# A nanobody against a DUF469 family protein

The target is a DUF469 family protein from Pseudomonadota, possibly a single domain of it.

Target sequence: MLKPVSKPRSRRLRKKLHIDEFQQLGFRIEFKLRPGMTDAQEDNFWDEFILEAIEANQLLFAGSETGFVVPMGSVSATPEHQQRVQTWLKARLEVFSVNIGPLMDAWYPESL

Starting nanobody, numbered sequentially along the chain: QVQLVETGGGLVQPGGSLKLSCAASGSIFEFLTLGWYRQAPGKQRELVATMASNGRIKSEDSVKGRFTISRDNAKNTVYLQMNSLKPEDTAVYYCNASLSYGGRYAYWGQGTQVTVSS

Backbone model:
Amino acid sequence: MLKPVSKPRSRRLRKKLHIDEFQQLGFRIEFKLRPGMTDAQEDNFWDEFILEAIEANQLLFAGSETGFVVPMGSVSATPEHQQRVQTWLKARLEVFSVNIGPLMDAWYPESL
Amino acid sequence: QVQLVETGGGLVQPGGSLKLSCAASGSIFEFLTLGWYRQAPGKQRELVATMASNGRIKSEDSVKGRFTISRDNAKNTVYLQMNSLKPEDTAVYYCNASLSYGGRYAYWGQGTQVTVSS
Repeated sequence: MLKPVSKPRSRRLRKKLHIDEFQQLGFRIEFKLRPGMTDAQEDNFWDEFILEAIEANQLLFAGSETGFVVPMGSVSATPEHQQRVQTWLKARLEVFSVNIGPLMDAWYPESL
Repeated sequence: QVQLVETGGGLVQPGGSLKLSCAASGSIFEFLTLGWYRQAPGKQRELVATMASNGRIKSEDSVKGRFTISRDNAKNTVYLQMNSLKPEDTAVYYCNASLSYGGRYAYWGQGTQVTVSS
């Protein structure tokens, strides 16, 4: 019978698992692209979004017009990250609506 | 970080079947592109099948009709149903989860051995 771990996990393990002081927050986004874009226009939009709105801010993105943003490394997303992504999207002619979700645990949502 | 755990590998006769499972954690699971790759001894890791967050599937030609990828977002799990297995399918099978663009930010499981031998 395996005994449960009775001691607190090490700092290195807590950081790797994103628990306790290393909880990592991210946020959902949803935006809508205007209809009628060619494949080339969509590809260009996505390339610029990933480069300029996401990676330039040390963020990562998963999804499509509905997606999730989380920072690179172990840090949490901040309201400034939300604002930068929202501002970038709202400045694009290709985008006609933007919704930025609240900060939430990227890894263990059930524990909040 | 997405944590990926593969199960379901083993030894099977030619013509047999196996179902691989890969459990993941994280709020971002439903947005990830999920996939299965394999690596035979002495060969490079190769794509078997992927499923994008919108459900779009891509499969290697040699496995089409025999292998089926599926996902269950409620269980945070991706599956590979492998039917009509051949000795050529012998490999370590890896679960992969990647962010939407470029694959530069991807998570890999440790792999599970599949051996098809008469």

Binding was never measured, and every structure and outcome here is computed.

## CDR1 and CDR3

Trial 1 mutates binder Phe31 to Tyr in CDR1 and Leu99 to Phe in CDR3. The pair is predicted to be strongly affinity-enhancing and becomes the best design so far. The starting nanobody has no reliable modelled placement. Now Tyr31 lies against target Ala62, Thr66, Gly67 and Phe68, with a backbone hydrogen bond to Gly63, while Phe99 covers target Leu60, Phe61, Ala62 and Val70. Flat rings plausibly suit these largely nonpolar strands, though neither mutation can be credited alone.

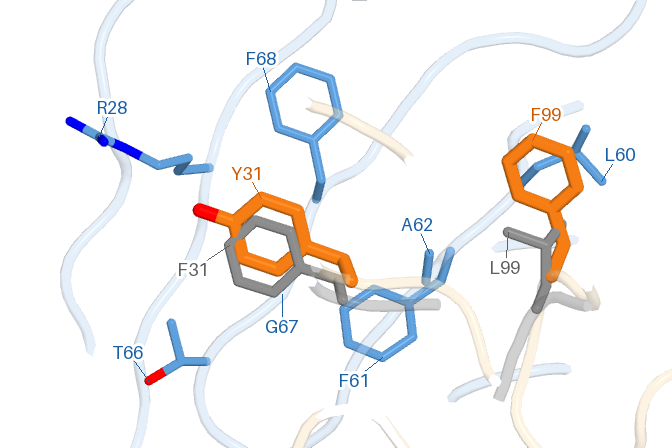
Phe31 to Tyr and Leu99 to Phe near target Leu60, Ala62 and Phe68, with old side chains gray, new ones orange and target residues blue. These views use one predicted model apiece and draw its polar contacts as dashes; the text follows the consensus of the predictions, so the two can differ.

Trial 2 changes Ile28 to Trp in CDR1, and the variant is predicted to be far less able to bind. Both residues touch target Phe68, Val70 and Trp107, but binder Phe99 loses target Val70. The bulky indole may disturb neighboring packing.

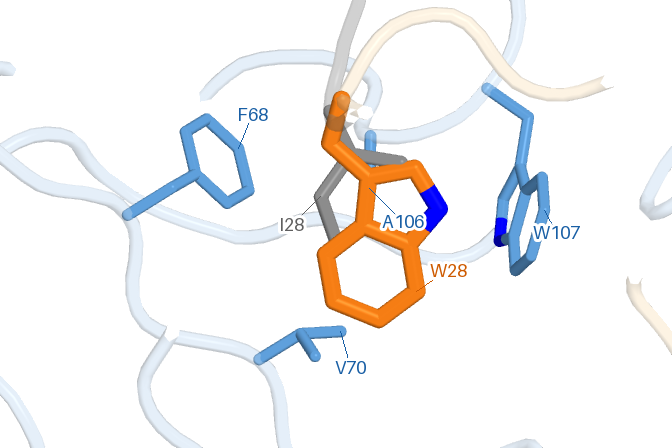
Ile28 to Trp beside target Phe68, Val70 and Trp107.

Trial 3, Ile28 to Asp with Phe29 to Tyr, is likely a large setback. The binder can no longer be placed reliably. Phe29 had no lasting target contact, so suspicion falls on the charge introduced at Ile28's hydrophobic site.

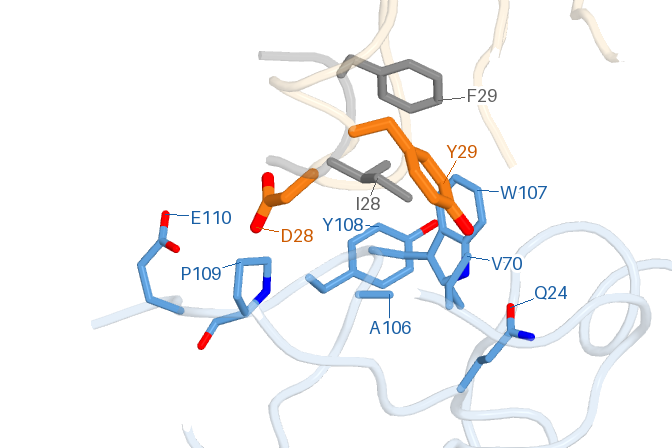
Ile28 to Asp and Phe29 to Tyr, laid onto the earlier pose near target Val70 and Trp107.

## Ser100 and nearby loop positions

Trial 4 puts Pro in place of Ser100, and the target is expected to find the binder a looser partner. Serine's backbone hydrogen-bonds to target Phe61. Proline, which has no amide hydrogen, loses that bond and rests on target Ala62. Binder Tyr31 gains packing on target Gly63, but binder Arg104 loses its salt bridge to target Glu55.

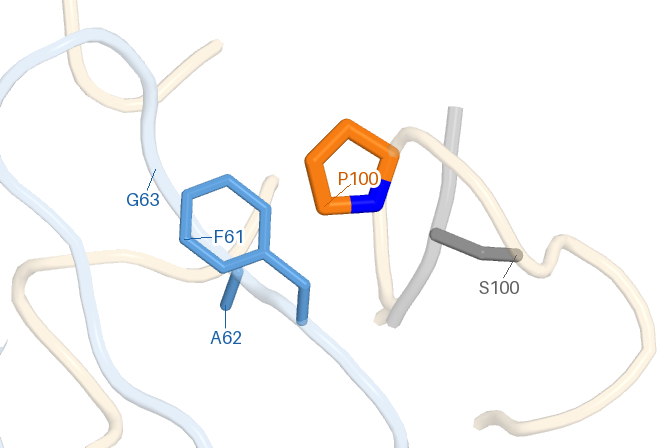
Ser100 to Pro near target Phe61, Ala62 and Gly63, with the old binder laid onto the new pose.

In trial 5, Tyr101 to Lys with Arg104 to Ile leaves the modelled binder about as sticky as before, and the pair is not kept. Tyr101 packed against target Trp46 and Ile50, and Arg104 paired with target Glu55. Neither replacement holds a contact, which suggests that these interactions are dispensable.

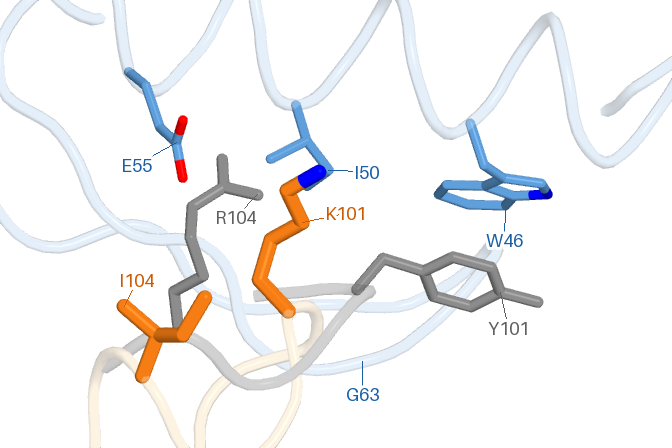
Tyr101 to Lys and Arg104 to Ile near target Trp46, Ile50 and Glu55.

Trial 6 combines Phe29 to Val with Tyr31 to Gly, and is classed as strongly affinity-reducing in the prediction. No dependable pose remains. Glycine has nothing to lay across target Ala62, Gly67 and Phe68, a probable cause, although losing Phe29 could also reshape CDR1.

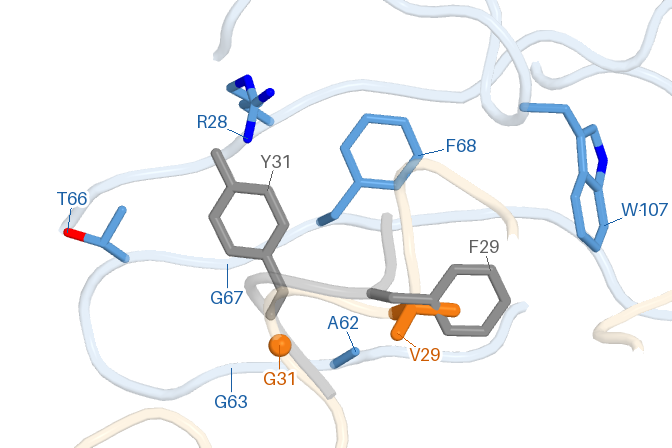
Phe29 to Val and Tyr31 to Gly near target Ala62, Gly67 and Phe68.

Trial 7 changes both Tyr31 and Ser100 to Leu, and the variant is expected to bind much less well. Leu31 retains target Ala62, Gly67 and Phe68 but loses Thr66 and the backbone bond to Gly63. Leu100 only grazes target Phe61 and Gly63, without serine's backbone bond. Binder Leu32 and Arg104 also lose their contacts. Hydrophobicity alone seems insufficient here.

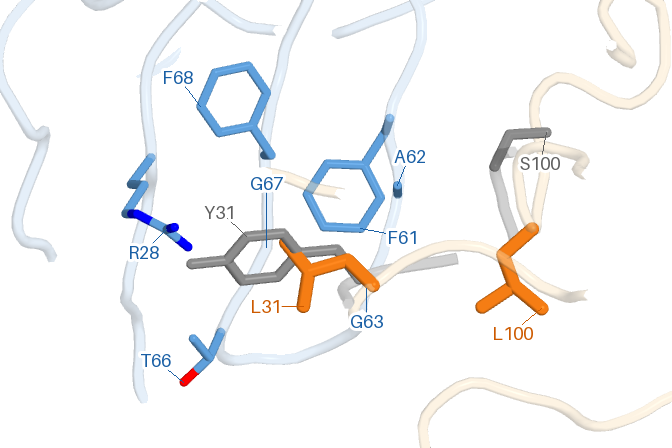
Tyr31 to Leu and Ser100 to Leu near target Phe61, Gly63 and Phe68.

## The far end of CDR3

Trial 8, Gly103 to Arg, is likely a wash and is not kept. Neither residue engages the target steadily, so the added charge apparently finds no partner.

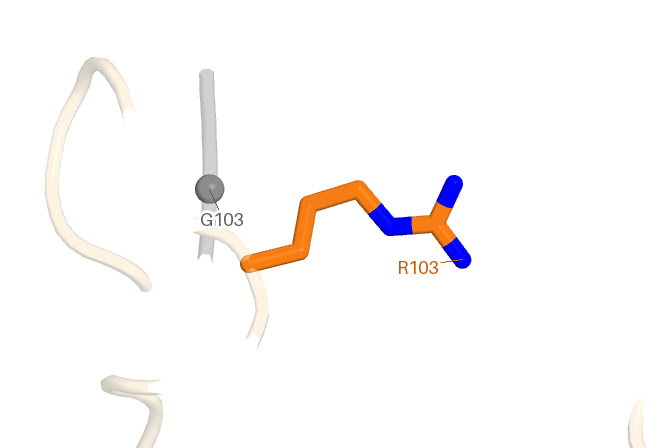
Gly103 to Arg, with no target residue close enough to draw.

Trial 9 introduces Arg104 to Asn and Tyr107 to Trp, which are predicted to make a looser partner. The salt bridge to target Glu55 disappears, while the new tryptophan meets target Trp107 as the tyrosine did. Binder Ile28 gains target Ala106, but binder Leu32 and Tyr101 lose target Ala62 and Trp46, respectively. Since trial 5 tolerated losing the bridge, these wider shifts may matter more.

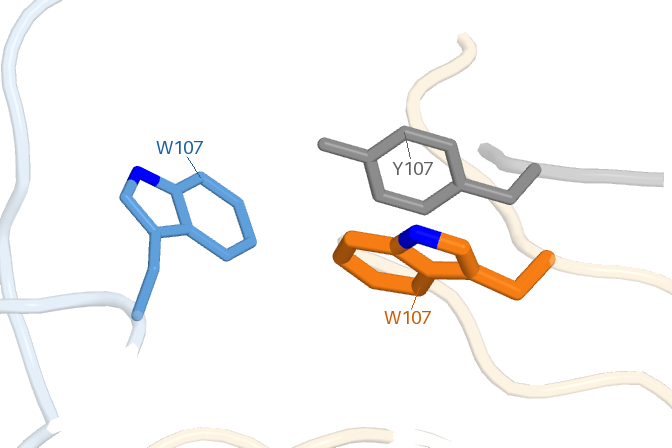
Binder Tyr107 to Trp beside target Trp107.

## Positions 27 to 31 and Ser100

In trial 10, Ile28 to Tyr renders the modelled binder stickier, giving a new best design so far. Tyrosine keeps target Phe68 and Val70 and trades Trp107 for Ala106, while binder Ser100 gains packing on target Phe61. A single ring may fill this site better than isoleucine, without tryptophan's bulk.

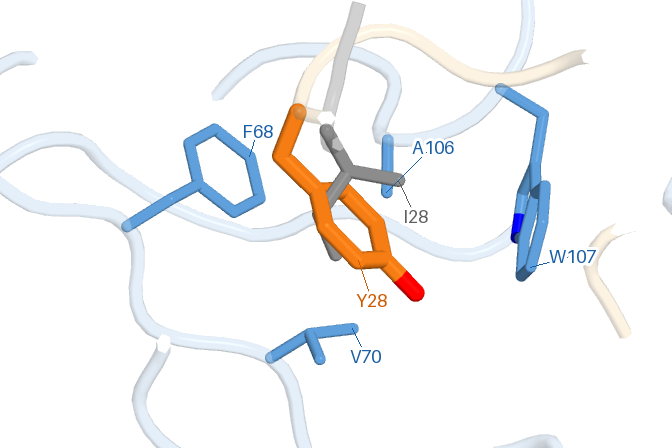
Ile28 to Tyr beside target Phe68, Val70, Ala106 and Trp107.

Trial 11, Ser100 to Asp, is predicted to be affinity-reducing. In the best design so far, serine hydrogen-bonds to the backbones of target Phe61 and Gly63 and packs against Phe61. Aspartate gives up these contacts and sits near target Glu55, where like charges probably repel.

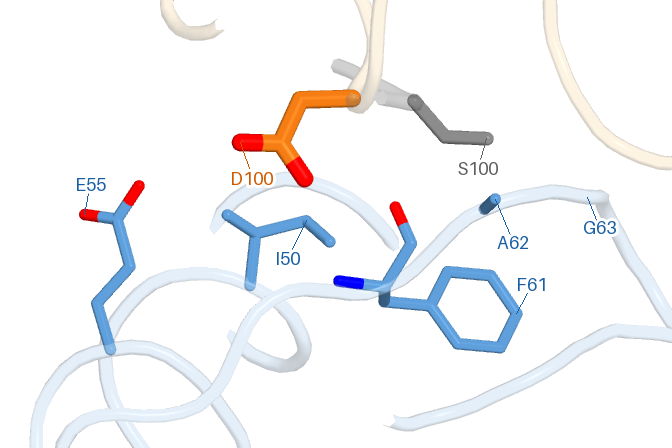
Ser100 to Asp near target Glu55, Phe61 and Gly63.

Trial 12 reverts Tyr28 to Ile and Tyr31 to Phe, and the variant is expected to be less able to bind. Ile28 returns from target Ala106 to Trp107. Phe31 preserves the packing and backbone bond but, lacking a hydroxyl, loses the hydrogen bond Tyr31 now makes to target Arg28. Undoing trial 10 could itself explain the decline, so the hydroxyl's worth is uncertain.

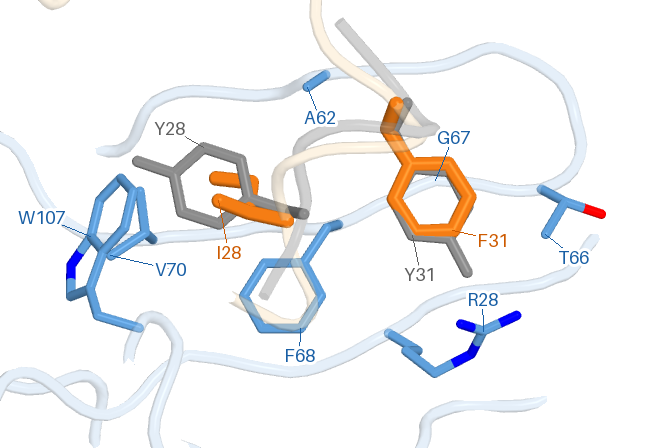
Tyr28 to Ile and Tyr31 to Phe near target Arg28, Phe68 and Val70.

Trial 13, Ser27 to Tyr, is likely a setback. The ring spreads over target Arg28, Phe68, Met104, Ala106, Trp107 and Pro109, and the backbone bond to Ala106 survives. Serine's hydrogen bond to the backbone of target Asp105 is lost, however. A small, well-placed hydroxyl appears to outweigh broader contact.

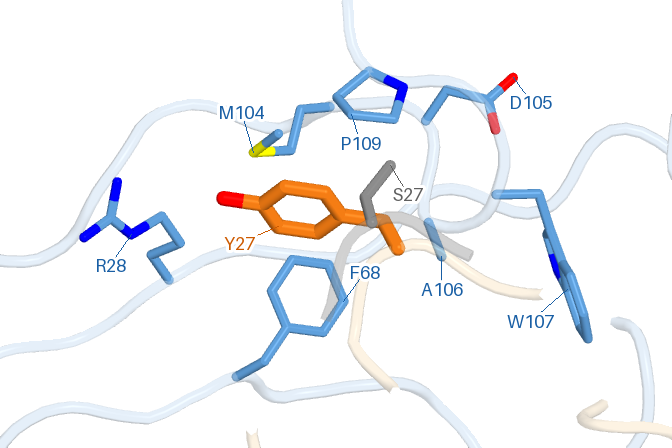
Ser27 to Tyr near target Asp105, Ala106 and Pro109.

Trial 14 mutates Tyr31 to Lys, and the target is expected to find this a far looser partner. The model no longer settles on a pose. A flexible cation is presumably a poor substitute for a ring lying on target Ala62, Gly67 and Phe68, especially beside the positive target Arg28.

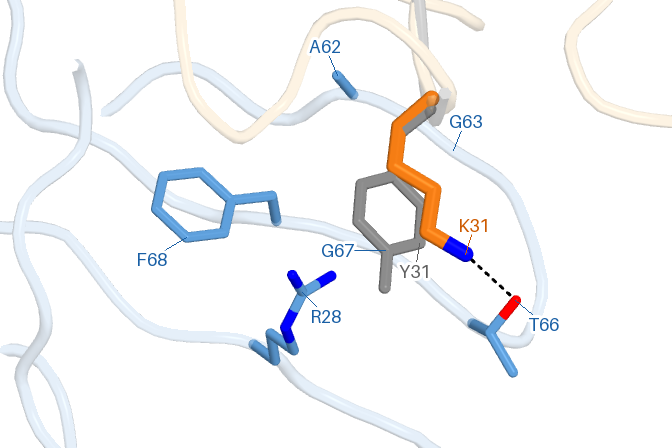
Tyr31 to Lys near target Arg28, Ala62 and Phe68.

## The flanks of CDR1 and the middle of CDR3

In trial 15, Leu32 to Met with Arg104 to His makes the modelled binder less sticky. Methionine only brushes target Ala62, where leucine packed, and histidine loses the salt bridge to target Glu55. Binder Gln3 and Ser27 pick up target Trp107 and Phe68, respectively. Given trial 5, the weakened packing at position 32 is a plausible cause.

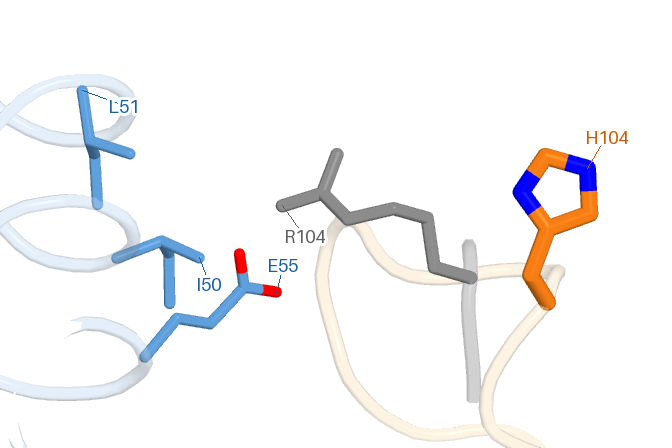
Arg104 to His near target Ile50, Leu51 and Glu55.

Trial 16 pairs Phe99 to Tyr with Tyr101 to Val, and is predicted to be strongly affinity-reducing. Tyr99 loses target Val70, Val101 keeps target Ile50 but not Trp46, and binder Ser100 stops packing on target Phe61. Because Tyr101 was replaceable in trial 5, a hydroxyl in Phe99's nonpolar site is the likelier problem, though it is not tested alone.

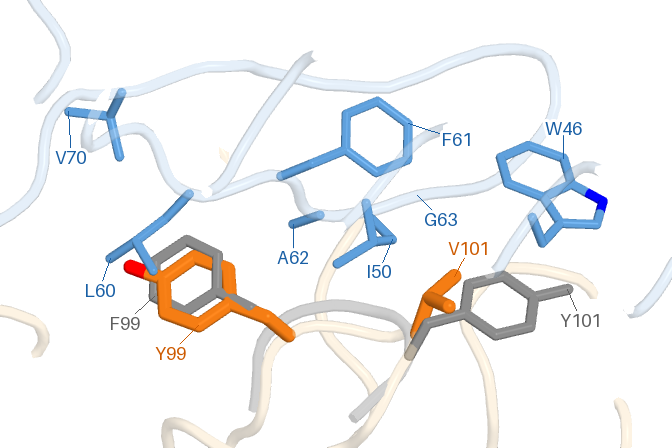
Phe99 to Tyr and Tyr101 to Val near target Trp46, Ile50, Leu60 and Val70.

Trial 17 changes Gly26 to Phe and Tyr101 to Asn. The variant is expected to bind better, and both mutations are kept. Phe26 packs against target Trp107, which glycine only skimmed, although binder Tyr28 loses target Val70. Asn101 leaves target Trp46 and Ile50, rests on Leu60, and hydrogen-bonds to Glu55 and the backbones of Leu59 and Phe61. Its short amide seems well matched to this strand edge, but either mutation could supply the gain.

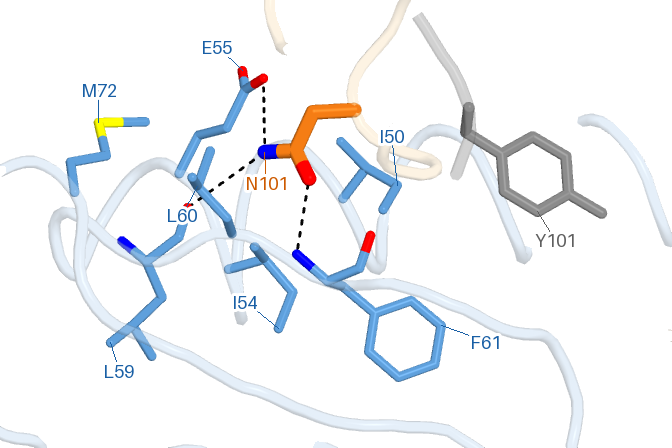
Tyr101 to Asn near target Glu55, Leu59 and Phe61, with the old binder laid onto the new pose.

## What the target wants

The best design overall carries Phe26, Tyr28, Tyr31, Phe99 and Asn101. It is predicted to bind far better than the start, with moderate confidence in the modelled interface.

Final sequence: QVQLVETGGGLVQPGGSLKLSCAASFSYFEYLTLGWYRQAPGKQRELVATMASNGRIKSEDSVKGRFTISRDNAKNTVYLQMNSLKPEDTAVYYCNASFSNGGRYAYWGQGTQVTVSS

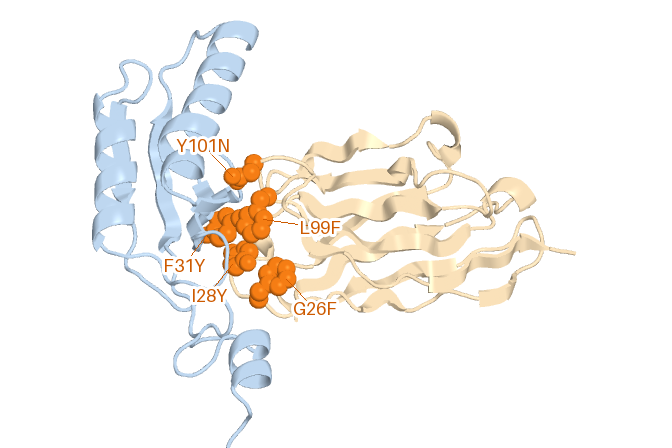
The final complex, with the target pale blue, the binder pale orange and the changed side chains as orange spheres.

The predictions favor aromatic rings over the target's strands: binder Tyr31 on target Ala62 and Thr66 to Phe68, binder Phe99 on target Leu60 to Ala62 and Val70, and binder Tyr28 between target Phe68 and Ala106. Binder Leu32 adds packing on target Ala62, and binder Phe26 and Tyr107 meet target Trp107.

Where the target offers backbone, the predictions favor small polar residues: binder Ser27 at target Asp105 and Ala106, and binder Ser100 and Asn101 along target Leu59 to Gly63. Charge at binder position 103 or 104 seems optional.

They disfavor tryptophan at binder position 28, lysine at 31, tyrosine at 27, and proline or aspartate at 100. Judging only from paired mutations, aspartate at 28, glycine or leucine at 31, tyrosine at 99 and leucine at 100 are also best avoided.